The target is the ubiquinone biosynthesis O-methyltransferase from Rickettsia.

Target sequence: MNNIQYYNNNAQEFYNRTINADLSDNYKAFTSYLPEKAHILDAGCGVGRDTKYFLSQGYQVTAFDGLTEMVKLATKETGIDVLHSTFQDINFKKSFDGVWAQATLLHVPYNETINVYKKVHAALKPEGIFYASYGYGSDIIQP

Starting minibinder sequence: FMLIFMFRKSFISEEKLEEFVEAVFEEREKARERARRRRERGESEEAIENEEVTVEVEEDGSISIREEN

Backbone model:
């Protein structure tokens, strides 16, 4: 199997697991801290599943992903302009009521992690909430 | 497993973020080791993937850890 086939197979598998995951309790926990019509940053939005959910609930959403193919998929899925960016490159200040980073921070090297968390902390409004996770998927792709 | 971590901005200072990061990585390693032992005992991947650990910052700034199956 060449690298292109491996990437394509793994991307489809991640799409399939992500689109069908039941995150209802996680959404409730996160949104319970938010005001009505809150502004959410979907950080590392992937295929746009969570962005689409938050939009459907009446929230304003800003979304980014570092992978060009994810940005394309998410833009099509959500209908909003998804940003092509990384955690390391964001520079928002006091902008969001919530930051949602589902299964995405595993791509940040340990030595860059504290700076990324500082950027997230800076991006939040004073009463904002940060939610993130590690999990789902395989370690097979990891070097 | 799934490791969830969250904080409200008002509960944690920028200075304390390093402590939070360290707690998250420590719990990830504990969960990976627990998963390895569960596999060794013959538990299913589905059962292991359903395990959930939450690392959260409390209002007093302390870090709390909850585990669910």

All structures and binding outcomes described here were predicted by computer, and none was measured.

The first trial made the edit M2Y in the binder's first strand, where Met2 only grazed the target's Asn26, Gln102, Ser133 and Tyr134. The edit was predicted to be tolerated, and the starting design remained the template, the design on which further edits were made. The tyrosine lay against target Gly135, while a distant salt bridge between binder Glu49 and target Arg17 disappeared. The larger ring apparently offered no net benefit.

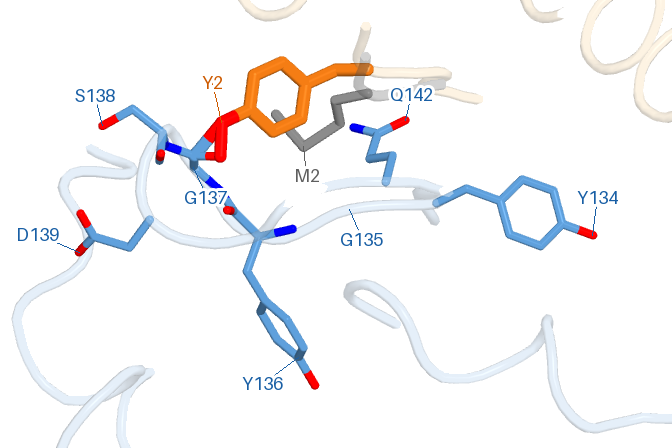
M2Y near target Tyr134, Gly135 and Tyr136, with the old side chain in gray, the new one in orange and the target's residues in blue. Dashes in these pictures mark polar contacts in a single prediction; a bond that most other predictions lack is treated as absent in the text.

Trial 2 replaced the same loosely engaged methionine with a branched hydrocarbon, M2L. The modelled interface was essentially unchanged, and the template was kept. Leucine merely brushed target Ser133, Tyr134 and Gly135. Binder Glu49 again lost its salt bridge, which suggested that this ion pair contributed little.

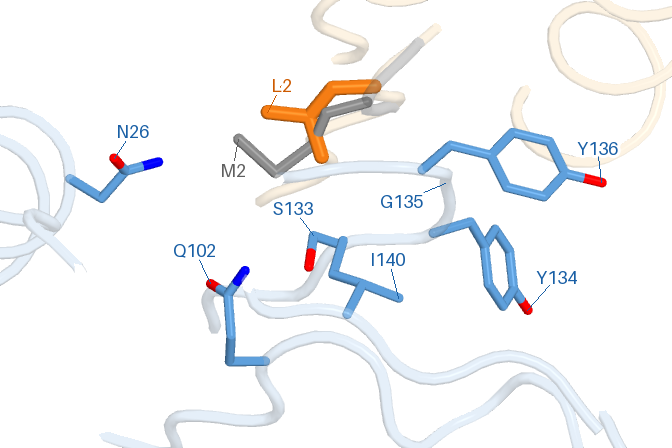
M2L with target Asn26, Gln102 and Ser133 through Tyr136.

In trial 3, E14Q removed a charge from the binder's first helix, where Glu14 rested against target Lys118. This was predicted to be tolerated but was not carried forward. Glutamine kept that contact, hydrogen-bonded to the backbone of Lys118 and reached target His121. These gains may have merely offset the loss of a negative charge beside a lysine.

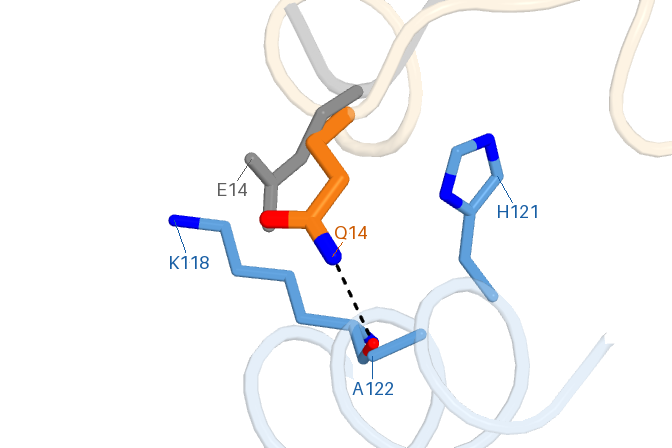
E14Q beside target Lys118, His121 and Ala122.

Trial 4 introduced L3V into the first strand. Binder Leu3 had both a backbone hydrogen bond and a side-chain contact with target Tyr134. Shortening it made no appreciable difference to predicted binding, so leucine stayed. Valine preserved the hydrogen bond but gave up the packing, implying that the leucine's extra reach was dispensable.

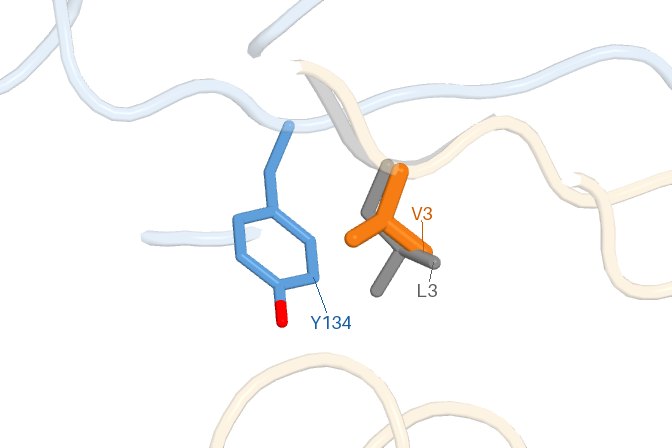
L3V next to target Tyr134.

Trial 5 reversed a charge in the binder's second strand with E56R, at a glutamate that scarcely reached target Tyr33. The reversal was predicted to be tolerated, and the template stood. Arginine was just as marginal a neighbour of Tyr33, although binder Met6 gained contact with target Ile129. Position 56 probably lay too far out for its charge to matter.

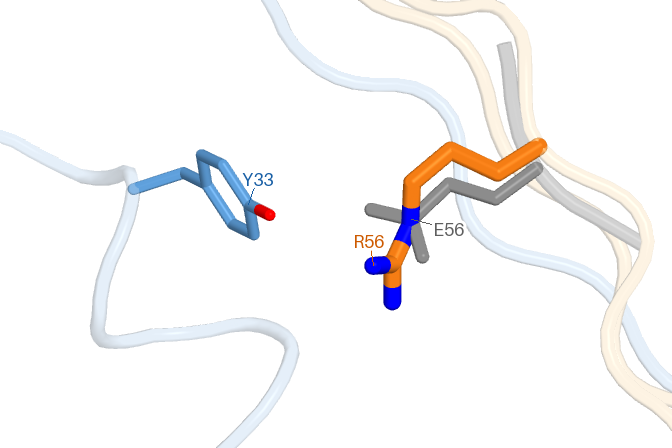
E56R near target Tyr33.

The edit in trial 6 was R8T. Binder Arg8, in the first strand, lay against target Tyr33 and engaged target Glu127 through a salt bridge and a hydrogen bond to its backbone. The modelled interface held steady, and the edit was set aside. Threonine made only glancing contact with Tyr33 and target residues 127 to 129. The arginine's interactions were evidently expendable, perhaps because water competes well for charged groups at a protein surface.

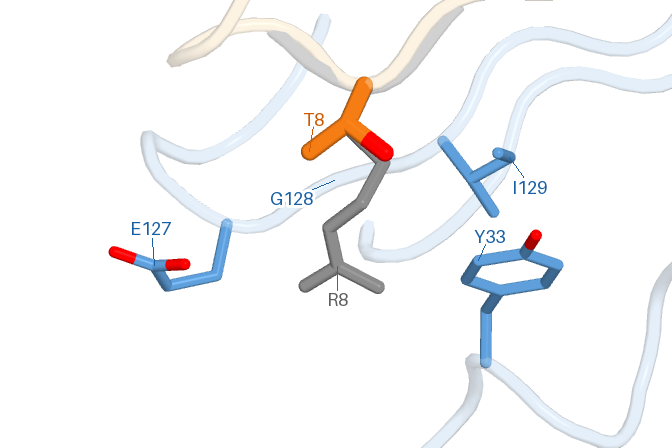
R8T with target Tyr33, Glu127, Gly128 and Ile129.

Trial 7 made K9L in the loop after the first strand. Binder Lys9 hydrogen-bonded to the backbone of target His121 and Leu124, packed against both and against Pro126, and formed a main-chain hydrogen bond with Gly128. The edit was predicted to be damaging and was discarded. Leucine made none of those hydrogen bonds and instead nestled among target Tyr117, Val120, His121 and Phe130. Contacts shifted along the strand too: binder Met2 and Met6 gained packing, while Leu3 and Phe5 lost some. A lysine amine can cap the free carbonyls at the end of a helix, and hydrophobic contact probably could not replace that role.

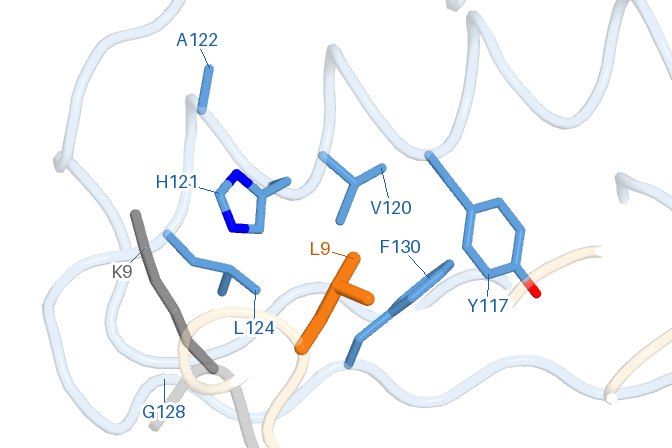
K9L among target Tyr117, Val120, His121, Leu124, Gly128 and Phe130.

In trial 8, F7V removed a ring from the first strand. Binder Phe7 sat against target His121 and Phe130 and shared a backbone hydrogen bond with the latter. The smaller residue was predicted to be tolerated, though it was not adopted. Valine retained only the hydrogen bond. Binder Met6 picked up target Ala29 and Phe30, Ile4 moved from target Tyr131 to Ser133, and Phe5 lost target Leu105 and Ser133. Valine favors strands, and the preserved backbone pairing may have been sufficient.

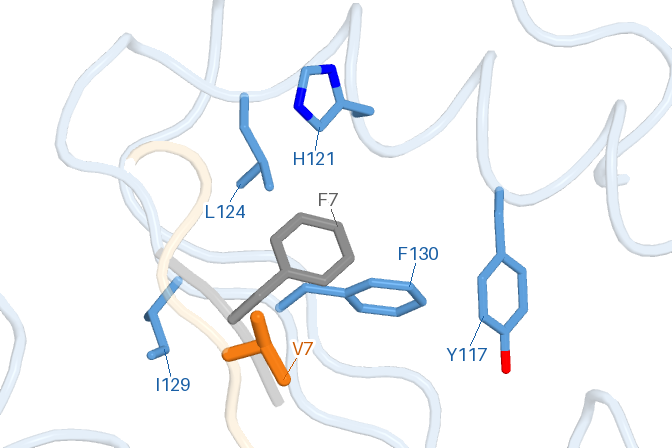
F7V with target Tyr117, His121, Leu124, Ile129 and Phe130.

Trial 9 returned to binder Leu3, with its packing and backbone bond to target Tyr134, and made L3Y. The modelled interface deteriorated, so the template kept leucine. Tyrosine preserved both interactions, and the contacts therefore did not explain the decline. Since valine had been tolerated, the position may simply have had little room for a bulky, rigid ring.

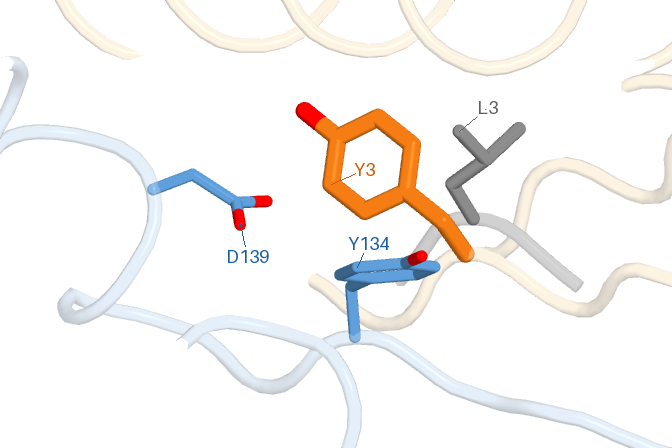
L3Y near target Tyr134 and Asp139.

Trial 10 added a hydroxyl in the first helix through F25Y, where binder Phe25 lay against target Tyr110 and Thr113. The edit was predicted to be advantageous, and this design became the template. Tyrosine stayed against Tyr110 and formed a hydrogen bond with Thr113. Around target Tyr134, binder Phe1 gained packing and Arg32 a hydrogen bond, while Phe5 and Val24 lost contact. The likely benefit was that the new side chain suited both neighbours, offering a ring to the aromatic residue and a polar partner to the threonine.

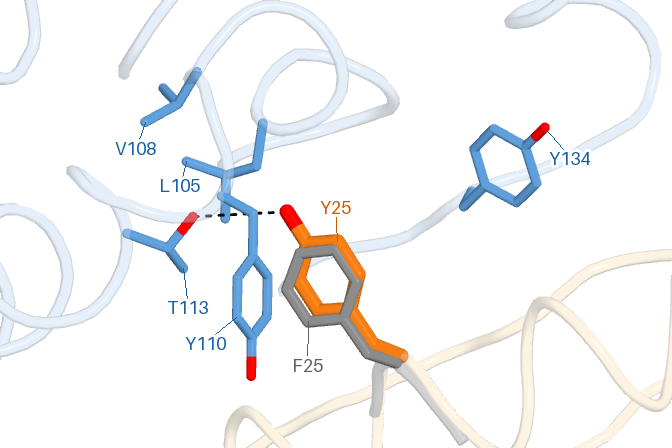
F25Y with target Leu105, Val108, Tyr110, Thr113 and Tyr134.

Trial 11 applied F5A to the new template. Binder Phe5, in the middle of the first strand, contacted target Leu105, Tyr117, Phe130, Ala132 and Ser133, and its backbone hydrogen-bonded to Ala132. The modelled interface improved, making F25Y+F5A the template. Alanine kept only the backbone bond. However, binder Phe7 now reached target Tyr117, Met2 settled against Ser133, and Ser10 formed a main-chain hydrogen bond with Pro126. Binder Phe1 and Arg32 lost their recent contacts with Tyr134, and Arg8 lost contact with Ile129. The phenylalanine may have been crowding the interface, so that removing it let the strand seat more comfortably.

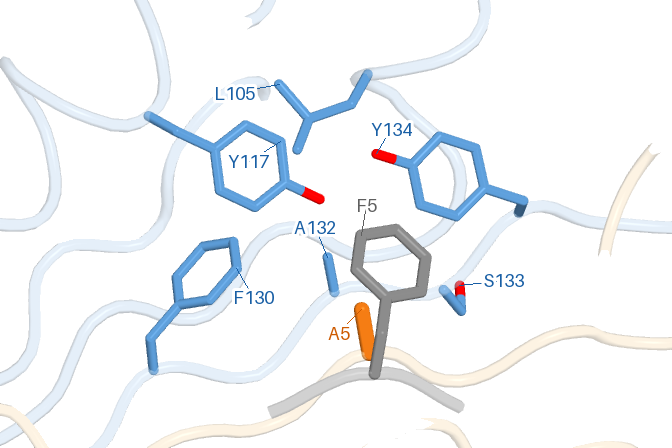
F5A facing target Leu105, Tyr117, Phe130, Ala132, Ser133 and Tyr134.

In trial 12, S10D placed an acid in the binder loop, where Ser10 had its backbone bond to target Pro126. It was predicted to be tolerated and was not retained. Aspartate leaned on Pro126 without that bond, and binder Arg8 regained target Ile129 while losing its salt bridge to Glu127. As in trial 6, the salt bridge appeared optional, and the Ser10 bond alone seemed unlikely to account for the benefit of F5A.

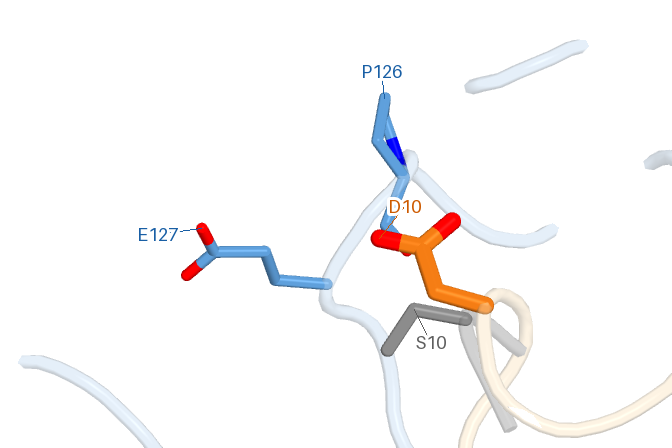
S10D beside target Pro126 and Glu127.

Trial 13 made E52Q in the second strand, at a binder glutamate that only skimmed target Asn26. Predicted binding stayed level, and the template did not change. Glutamine was equally peripheral, while binder Ile4 gained contact with target Ser133. The charge at position 52 probably had no close partner to lose.

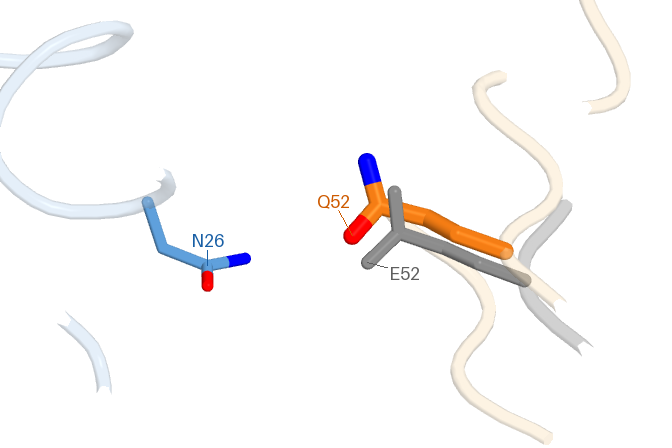
E52Q near target Asn26.

Trial 14 made K9D, replacing the binder lysine that bonded to the backbone of target His121, Leu124 and Gly128 and lay against Pro126. This edit was predicted to be damaging, and lysine was retained. Aspartate kept the Gly128 bond, touched Leu124 and hydrogen-bonded to His121, but lost the bonds to the backbone of His121 and Leu124. Binder Glu14 also left target Lys118. New packing of binder Phe7 on target Leu124 and a salt bridge from binder Arg32 to target Asp139 did not compensate. Like leucine, aspartate could not donate side-chain hydrogen bonds to carbonyls, which probably explained both results.

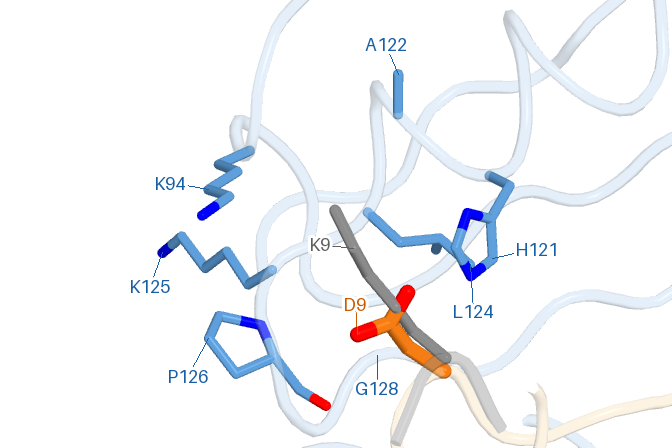
K9D with target Lys94, His121, Leu124, Lys125, Pro126 and Gly128.

Trial 15 repeated M2L on the current template, in which binder Met2 rested on target Ser133. The edit was again predicted to be tolerated, and methionine stayed. Leucine contacted target Tyr136 instead, suggesting that this end of the strand could change partners at little cost.

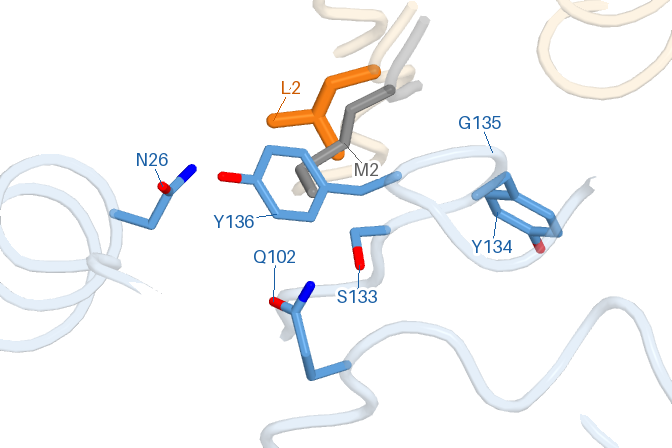
M2L with target Gln102, Ser133, Tyr134, Gly135 and Tyr136.

In trial 16, E56A shortened a second-strand glutamate that by then had no consistent contact with the target. The modelled interface neither improved nor deteriorated, and the template was kept. Alanine likewise found no partner, consistent with the position's earlier indifference to arginine.

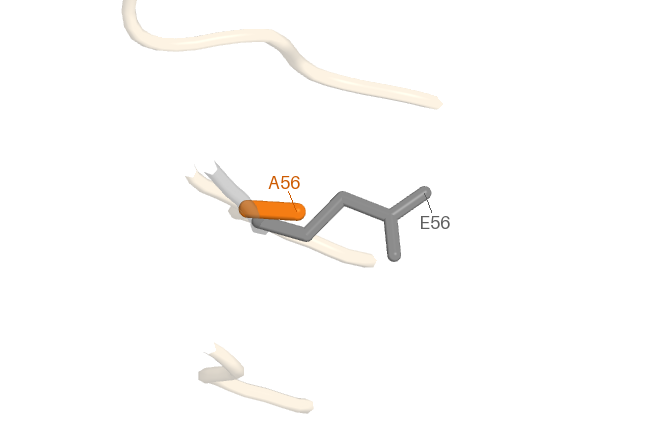
E56A, with no target residue near enough to be drawn.

Trial 17 reversed a charge in the first helix with E18K, where binder Glu18 lay against target Ile114. The edit was predicted to be tolerated and was not carried forward. Lysine maintained the contact, probably because Ile114 met the hydrocarbon stem that both side chains share.

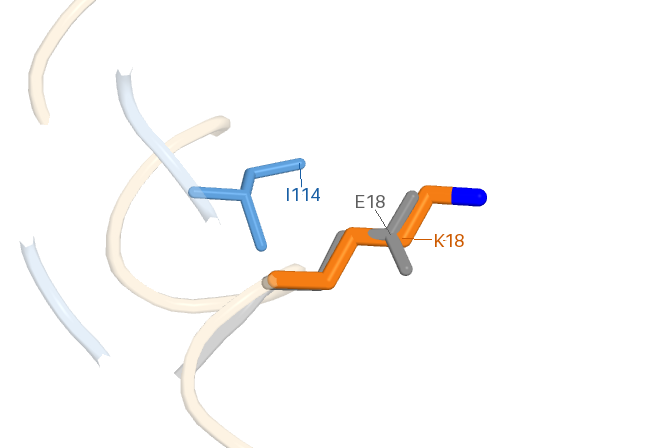
E18K against target Ile114.

The best design overall was F25Y+F5A. Its predicted binding was far better than that of the starting design, and its interface was modelled with confidence.

Final sequence: FMLIAMFRKSFISEEKLEEFVEAVYEEREKARERARRRRERGESEEAIENEEVTVEVEEDGSISIREEN

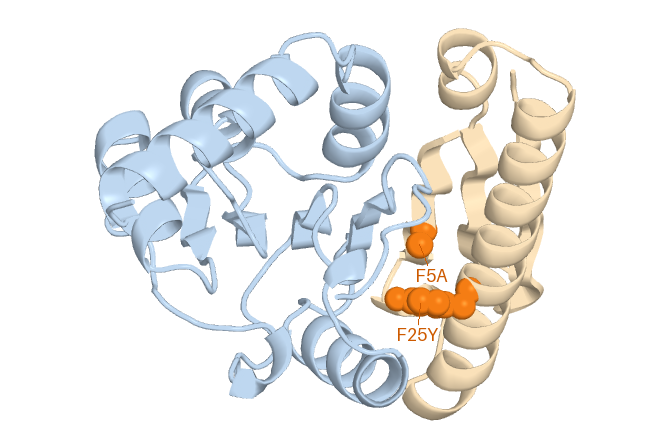
The final complex, with the target in pale blue, the binder in pale orange and the side chains of Ala5 and Tyr25 as orange spheres.

The predictions favored a binder that paired a strand with the target's own, through backbone hydrogen bonds from binder positions 3, 5 and 7 to target Tyr134, Ala132 and Phe130. Large side chains were not required there. Alanine was preferred to phenylalanine at position 5, valine could stand in at 3 or 7, and tyrosine was best avoided at 3. Just beyond the strand, the predictions favored lysine at position 9, a long hydrogen-bond donor able to reach the backbone of target His121 and Leu124, and disfavored both leucine and aspartate.

On the binder's first helix, the predictions favored tyrosine at position 25, with its ring against target Tyr110 and a hydrogen bond to Thr113. Binder Leu17, Phe20, Val21 and Val24 supplied hydrophobic contact across target Ile114, Tyr117, His121 and Tyr134, and Ile4 and Met6 covered target Tyr131, although none of these was varied. Binder positions 2, 8, 10, 14, 18, 52 and 56 accepted the replacements tried, and changing their charge or size brought no predicted gain.